# Binder design against pyridoxamine 5'-phosphate oxidase

The target is pyridoxamine 5'-phosphate oxidase from *Prauserella marina*.

Target sequence: MEQVDDRTALRLLSSVAYGRLAYSRHALPTIRPVNHLLDNGNILVYSRIDDGLDGAAGQIVAYEADSIGTAGELDWNVVVTGKAQLVGDDLAAAWFTKLLGIGAGPEPGTVLRISAELVAGYALPGEPG

Starting minibinder: MKNEKLKLKVFILILKNGNPAEIITYKVKSEKEGEKIAEEIHKEYKAEGFSAEYQLYNLDGTPYSDIIPLN

The predicted pose of the binder on its target:
Amino acid sequence: MEQVDDRTALRLLSSVAYGRLAYSRHALPTIRPVNHLLDNGNILVYSRIDDGLDGAAGQIVAYEADSIGTAGELDWNVVVTGKAQLVGDDLAAAWFTKLLGIGAGPEPGTVLRISAELVAGYALPGEPG
Amino acid sequence: MKNEKLKLKVFILILKNGNPAEIITYKVKSEKEGEKIAEEIHKEYKAEGFSAEYQLYNLDGTPYSDIIPLN
């Protein structure tokens, strides 16, 4: 695999609908599968499991997405590192939850936005013509 | 420094194979500016196999326009 630039990495991440959020909970590493959507180059995440993604708020978190779920192979993977913040009254969050079929939009504290501060993407070289 | 009064927001939805991929938003002074930005962004994404649509909103969050698909 070869390292790709940030723009390419984020486009790969946007081509799938979910990934894995890694954060600290009660001083222990925790990983949650979550749905995502890019929002002006940052990452909105929502978990259908109502177990407190708000516990990640204020932390520097890692977010991973890859090709395995769609291709069955590791053709690419992307890790984004950045600060997670709760999203309040926000049109992007309302659209995100509407697109997930959750109805009127999120209750406060159910959507996080991850700032894409560090992006590390790797992909197989492109197919020959 | 005196800030310019913004009139509208353009809300652009990028899709891959019919699935939502990205939301892009800008504060704009006019409907024409919003349309121009949406078309410029769509041109870039279209080359990569994405589709797009946009909607204009008033600053209070109410819809100003219908959802407009981009070709």

All structures here are modelled, so every effect on binding is a prediction and not a measurement.

## 1. P20I/A21I

P20I/A21I gives a poorer predicted binder than the starting design, which remains the baseline. In the binder's second strand, P20 rests against target L99, while A21 touches target S14 and forms a backbone hydrogen bond with target L38. The mutant cannot be placed reliably. Branched side chains may crowd this strand pairing, though neither mutation is tested alone.

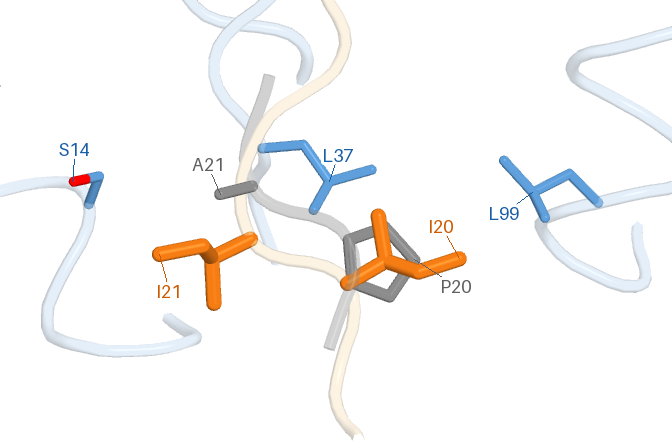
P20I and A21I near target S14, L37 and L99, with old side chains gray, new ones orange and target residues blue. In every panel, a dashed line is a polar contact in that particular model; the text goes by what most predictions agree on, which may be fewer bonds.

## 2. L13W

L13W is predicted to destabilize the complex. Binder L13, in the first strand, lies against W95 and L99 on a target helix. With tryptophan, the binding mode becomes uncertain, suggesting that the larger ring fits this hydrophobic patch poorly.

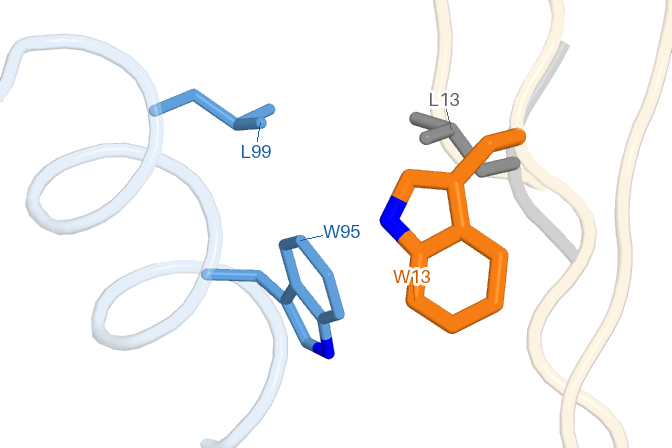
L13W beside target W95 and L99.

## 3. F50W/E53Q

F50W/E53Q is a better predicted binder and becomes the baseline. Binder F50, in a loop, touches target R11; W50 reaches target S15 as well, as does binder K16. Position 53, in the third strand, makes no lasting contact before or after. The broader ring is thus the likelier source of the gain, which comes despite binder E48 losing its salt bridges and Y45 its hydrogen bond to target R11.

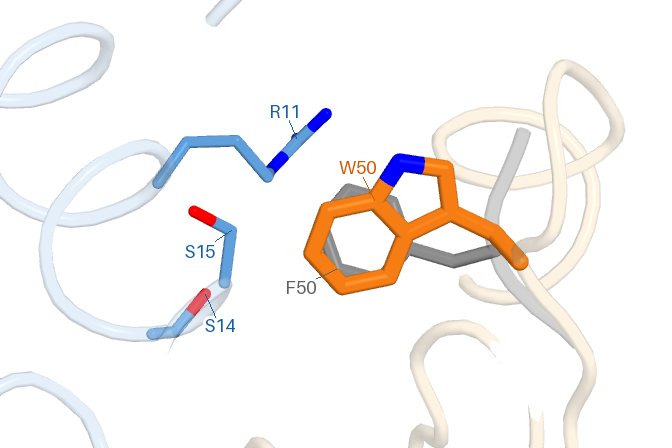
F50W with target R11, S14 and S15.

## 4. K9V/P20W

With K9V/P20W, predicted binding is poorer. Binder position 9, in the first strand, stays clear of the target, and W20 meets target L99 just as proline did. The contacts offer no clear explanation, although losing proline's backbone restraint could matter.

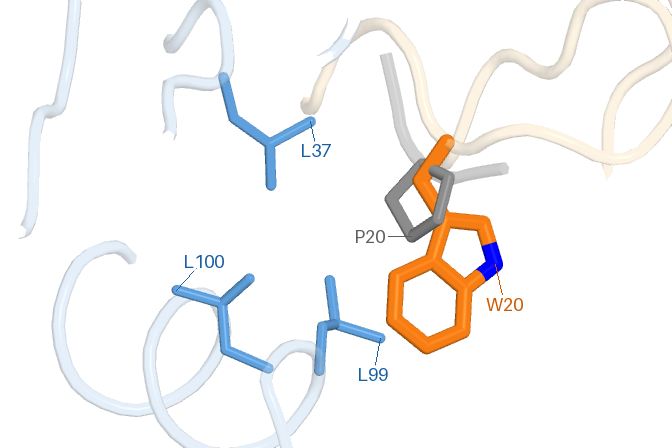
P20W near target L37, L99 and L100.

## 5. W50H

W50H alone is predicted to destabilize the complex. Where the binder's tryptophan covers target R11 and S15, histidine keeps no persistent contact, and a salt bridge from binder E44 to target R11 does not compensate. The smaller, more polar ring probably offers too little surface.

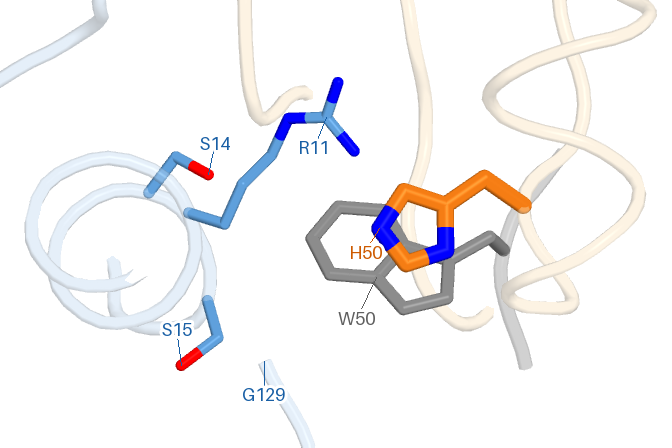
W50H with target R11, S14, S15 and G129.

## 6. E22K/I24T

E22K/I24T yields a far poorer predicted binder. Both positions lie in the binder's second strand: K22 retains the contact with target L38, and T24, like isoleucine, only grazes target N40. These similar contacts do not explain the loss. Charge reversal near target D39, or a less hydrophobic strand, may alter the interface in subtler ways.

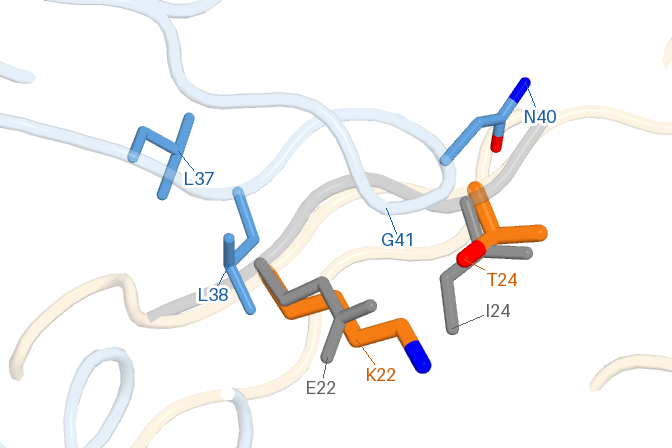
E22K and I24T alongside target L37, L38, N40 and G41.

## 7. F11L

F11L is predicted to stabilize the complex and is carried forward. Leucine in the binder's first strand meets the same target residues as phenylalanine, L91 and W95. Elsewhere, binder E44 and E48 form salt bridges with target R11, and W50 reaches target S14. The smaller side chain may let the binder settle more comfortably.

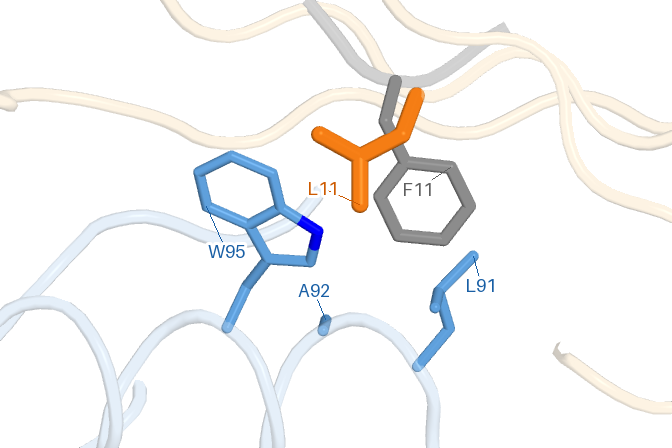
F11L facing target L91, A92 and W95.

## 8. L13V/I23H

L13V/I23H is predicted to destabilize the complex greatly. In the baseline, binder L13 touches target L99, while I23 sits against target L37 and A92 and hydrogen-bonds through its backbone to target L38 and N40. No dependable arrangement emerges for the mutant. Shortening one hydrophobic side chain and making the other polar plausibly undermines the center of the interface.

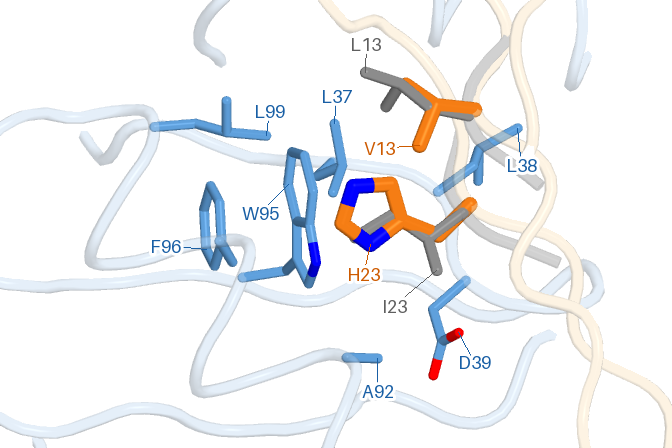
L13V and I23H among target L37, L38, D39, A92, W95, F96 and L99.

## 9. I23Y/I24Q

The I23Y/I24Q candidate is a much poorer predicted binder. Binder Y23 preserves the backbone pairing and the contact with target L37, but trades target A92 for D39, L44 and F96. Binder Q24 lies more closely against target N40. Meanwhile, binder L11 loses target L91 and P20 loses target L99, suggesting that tyrosine's bulk pushes the sheet off the target helix.

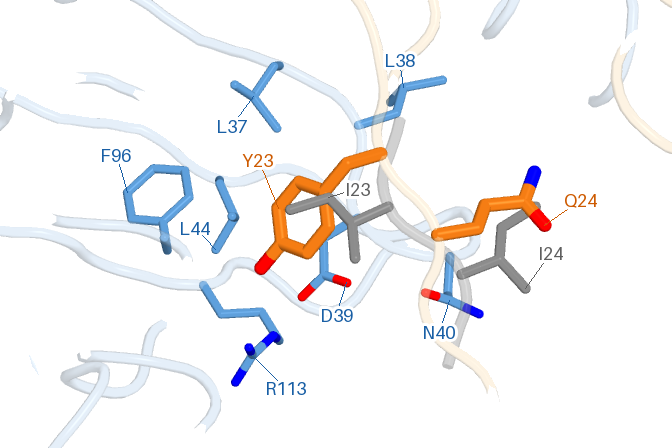
I23Y and I24Q with target L37, L38, D39, N40, L44, F96 and R113.

## 10. E48Y/I67M

E48Y/I67M makes a better predicted binder, and both mutations join the baseline. On the binder's helix, Y48 replaces a salt bridge to target R11 with a hydrogen bond and close packing, a natural pairing of aromatic ring and arginine. Loop residue M67 settles against target W95, which isoleucine only brushed, and binder I23 also gains contact with it. Either mutation could supply the benefit.

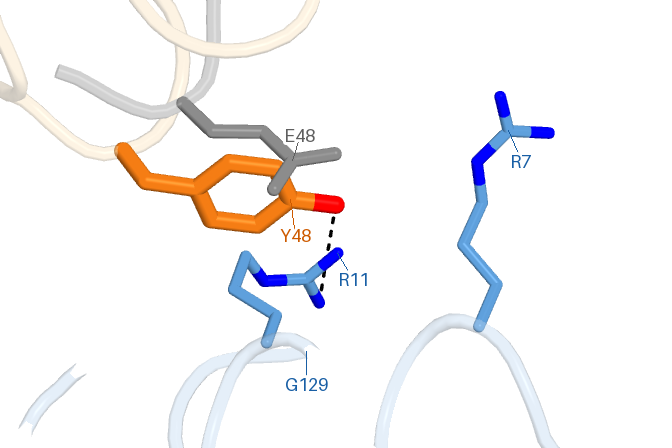
E48Y near target R7, R11 and G129.

## 11. Q55M/Y57W

A large predicted destabilization follows Q55M/Y57W in the binder's third strand. M55 engages target W95 more fully than glutamine did. W57 also lies against it, but gives up tyrosine's hydrogen bond to W95 and contact with target L91. Binder L11 loses target L91 too. Extra hydrophobic surface apparently cannot replace the original fit.

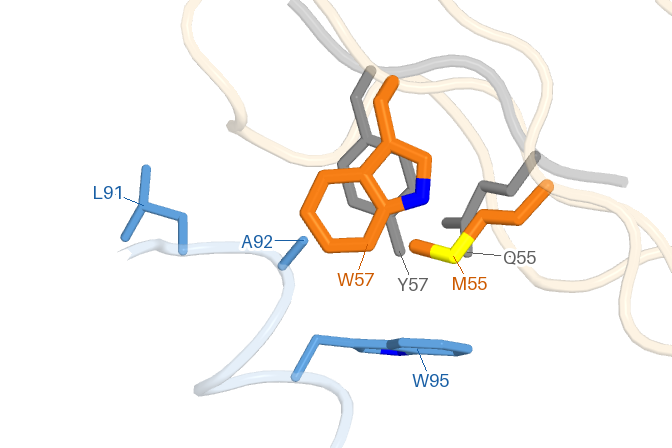
Q55M and Y57W beside target L91, A92 and W95.

## 12. I24V

I24V leaves predicted binding essentially unchanged, and the baseline keeps isoleucine. Either side chain only skims target N40, so the missing methyl group probably contributes little. This does not establish whether the polar residues tried here earlier would be tolerated alone.

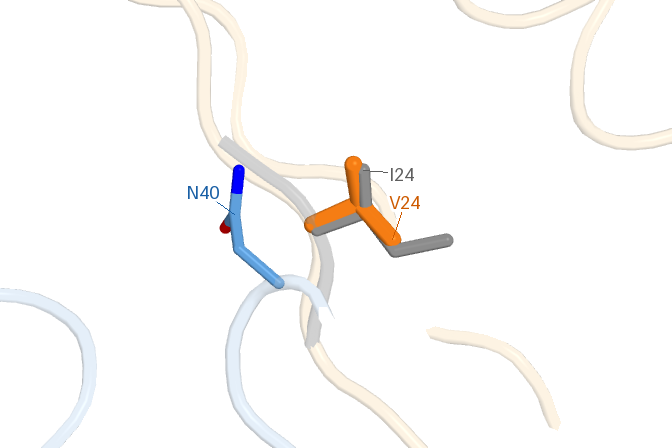
I24V next to target N40.

## 13. P20S/Y45F

Predicted binding is far poorer for P20S/Y45F. Binder S20 exchanges proline's contact with target L99 for hydrogen bonds to the backbone of target S14 and S15, while neighboring A21 loses its backbone bond to target L38. Helix residue 45 goes from no stable contact to a glancing one with target R11. Disturbed strand pairing seems the likelier cause.

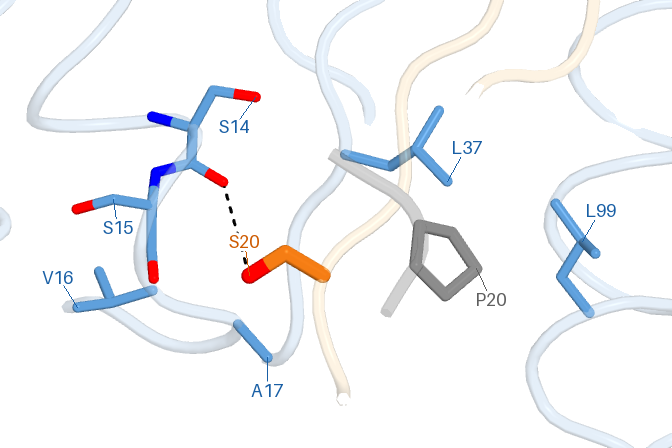
P20S near target S14, S15, V16, A17, L37 and L99.

## 14. Y48E/W50F

Y48E/W50F, which restores two starting residues, is predicted to destabilize the complex. Binder E48 bridges to target R11, and E44 and Y45 also engage it. However, F50 only brushes target R11 and S14, where tryptophan covered R11 and S15. The larger aromatic pair appears to suit this helix better than the restored polar network.

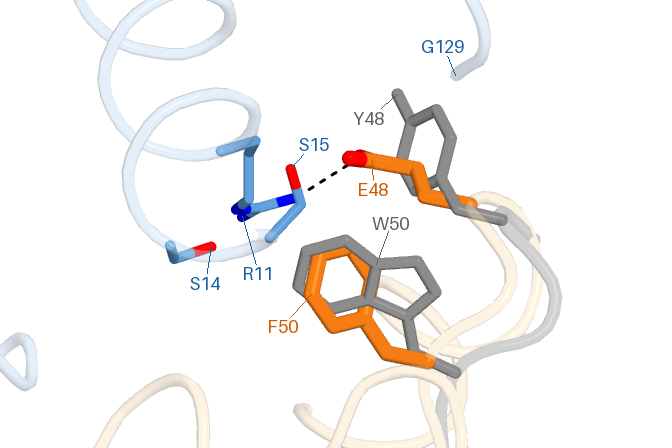
Y48E and W50F with target R11, S14, S15 and G129.

## 15. E22S/Y57K

E22S/Y57K is predicted to destabilize the complex severely. Binder E22 lies against target L38 and hydrogen-bonds to the backbone of target G41; serine keeps only faint contact with target L37 and L38. Binder K57 loses tyrosine's contact with target L91 and hydrogen bond to W95. Binder T25 also loses a hydrogen bond to target N40. Both mutations remove interactions, so their shares cannot be separated.

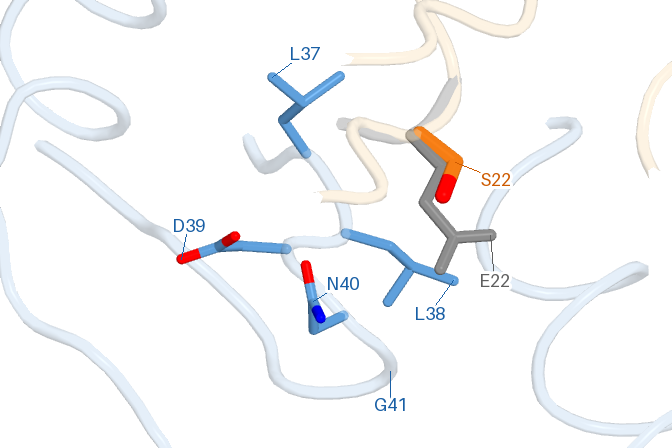
E22S alongside target L37, L38, D39, N40 and G41.

## 16. L11Y/L13W

L11Y/L13W produces a much poorer predicted binder. Binder Y11 keeps target L91 but loses W95, while W13 touches target W95 as well as L99. The hydrogen bond from binder Y57 to target W95 disappears. Larger rings probably crowd this patch, consistent with the separate results for F11L and L13W.

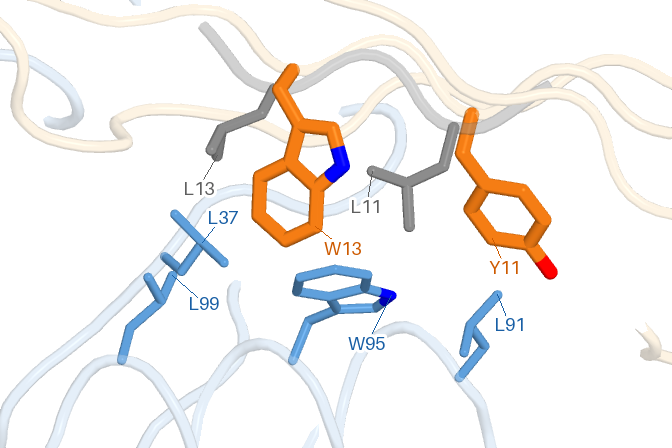
L11Y and L13W facing target L37, L91, W95 and L99.

## The resulting design

The best design is candidate 10, which carries F11L/E48Y/F50W/E53Q/I67M. It is a far better predicted binder than the starting design, and its interface is modelled with confidence.

Final sequence: MKNEKLKLKVLILILKNGNPAEIITYKVKSEKEGEKIAEEIHKEYKAYGWSAQYQLYNLDGTPYSDMIPLN

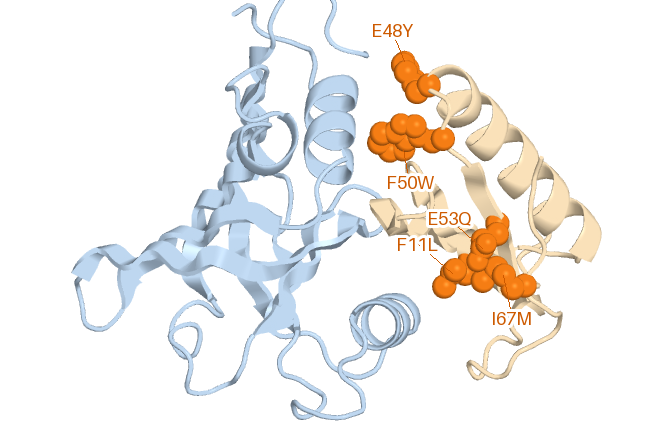
The final complex, with the target pale blue, the binder pale orange and side chains that differ from the start as orange spheres.

## What the target favors

The predictions favor a binder strand that pairs with target L38 and N40 through A21, I23 and T25, with E22 reaching target G41. Proline at binder position 20 and a medium-sized aliphatic residue at 23 appear to support this arrangement, although their replacements were always combined with other mutations. Binder position 24 accepts isoleucine or valine.

Against target L91, W95 and L99, the models prefer leucines at binder positions 11 and 13, accompanied by Y57, whose hydroxyl can hydrogen-bond to target W95, and a flexible M67. Around target R11 and S15, they favor broad aromatic side chains, binder Y48 and W50, with E44 forming a salt bridge to target R7.

The predictions argue against bulky rings at binder positions 11, 13 and 23, a smaller ring at 50, and mutations that disturb the strand pairing or the hydrogen bond from Y57. Added bulk appears useful beside target R11, whereas the hydrophobic center favors a close fit.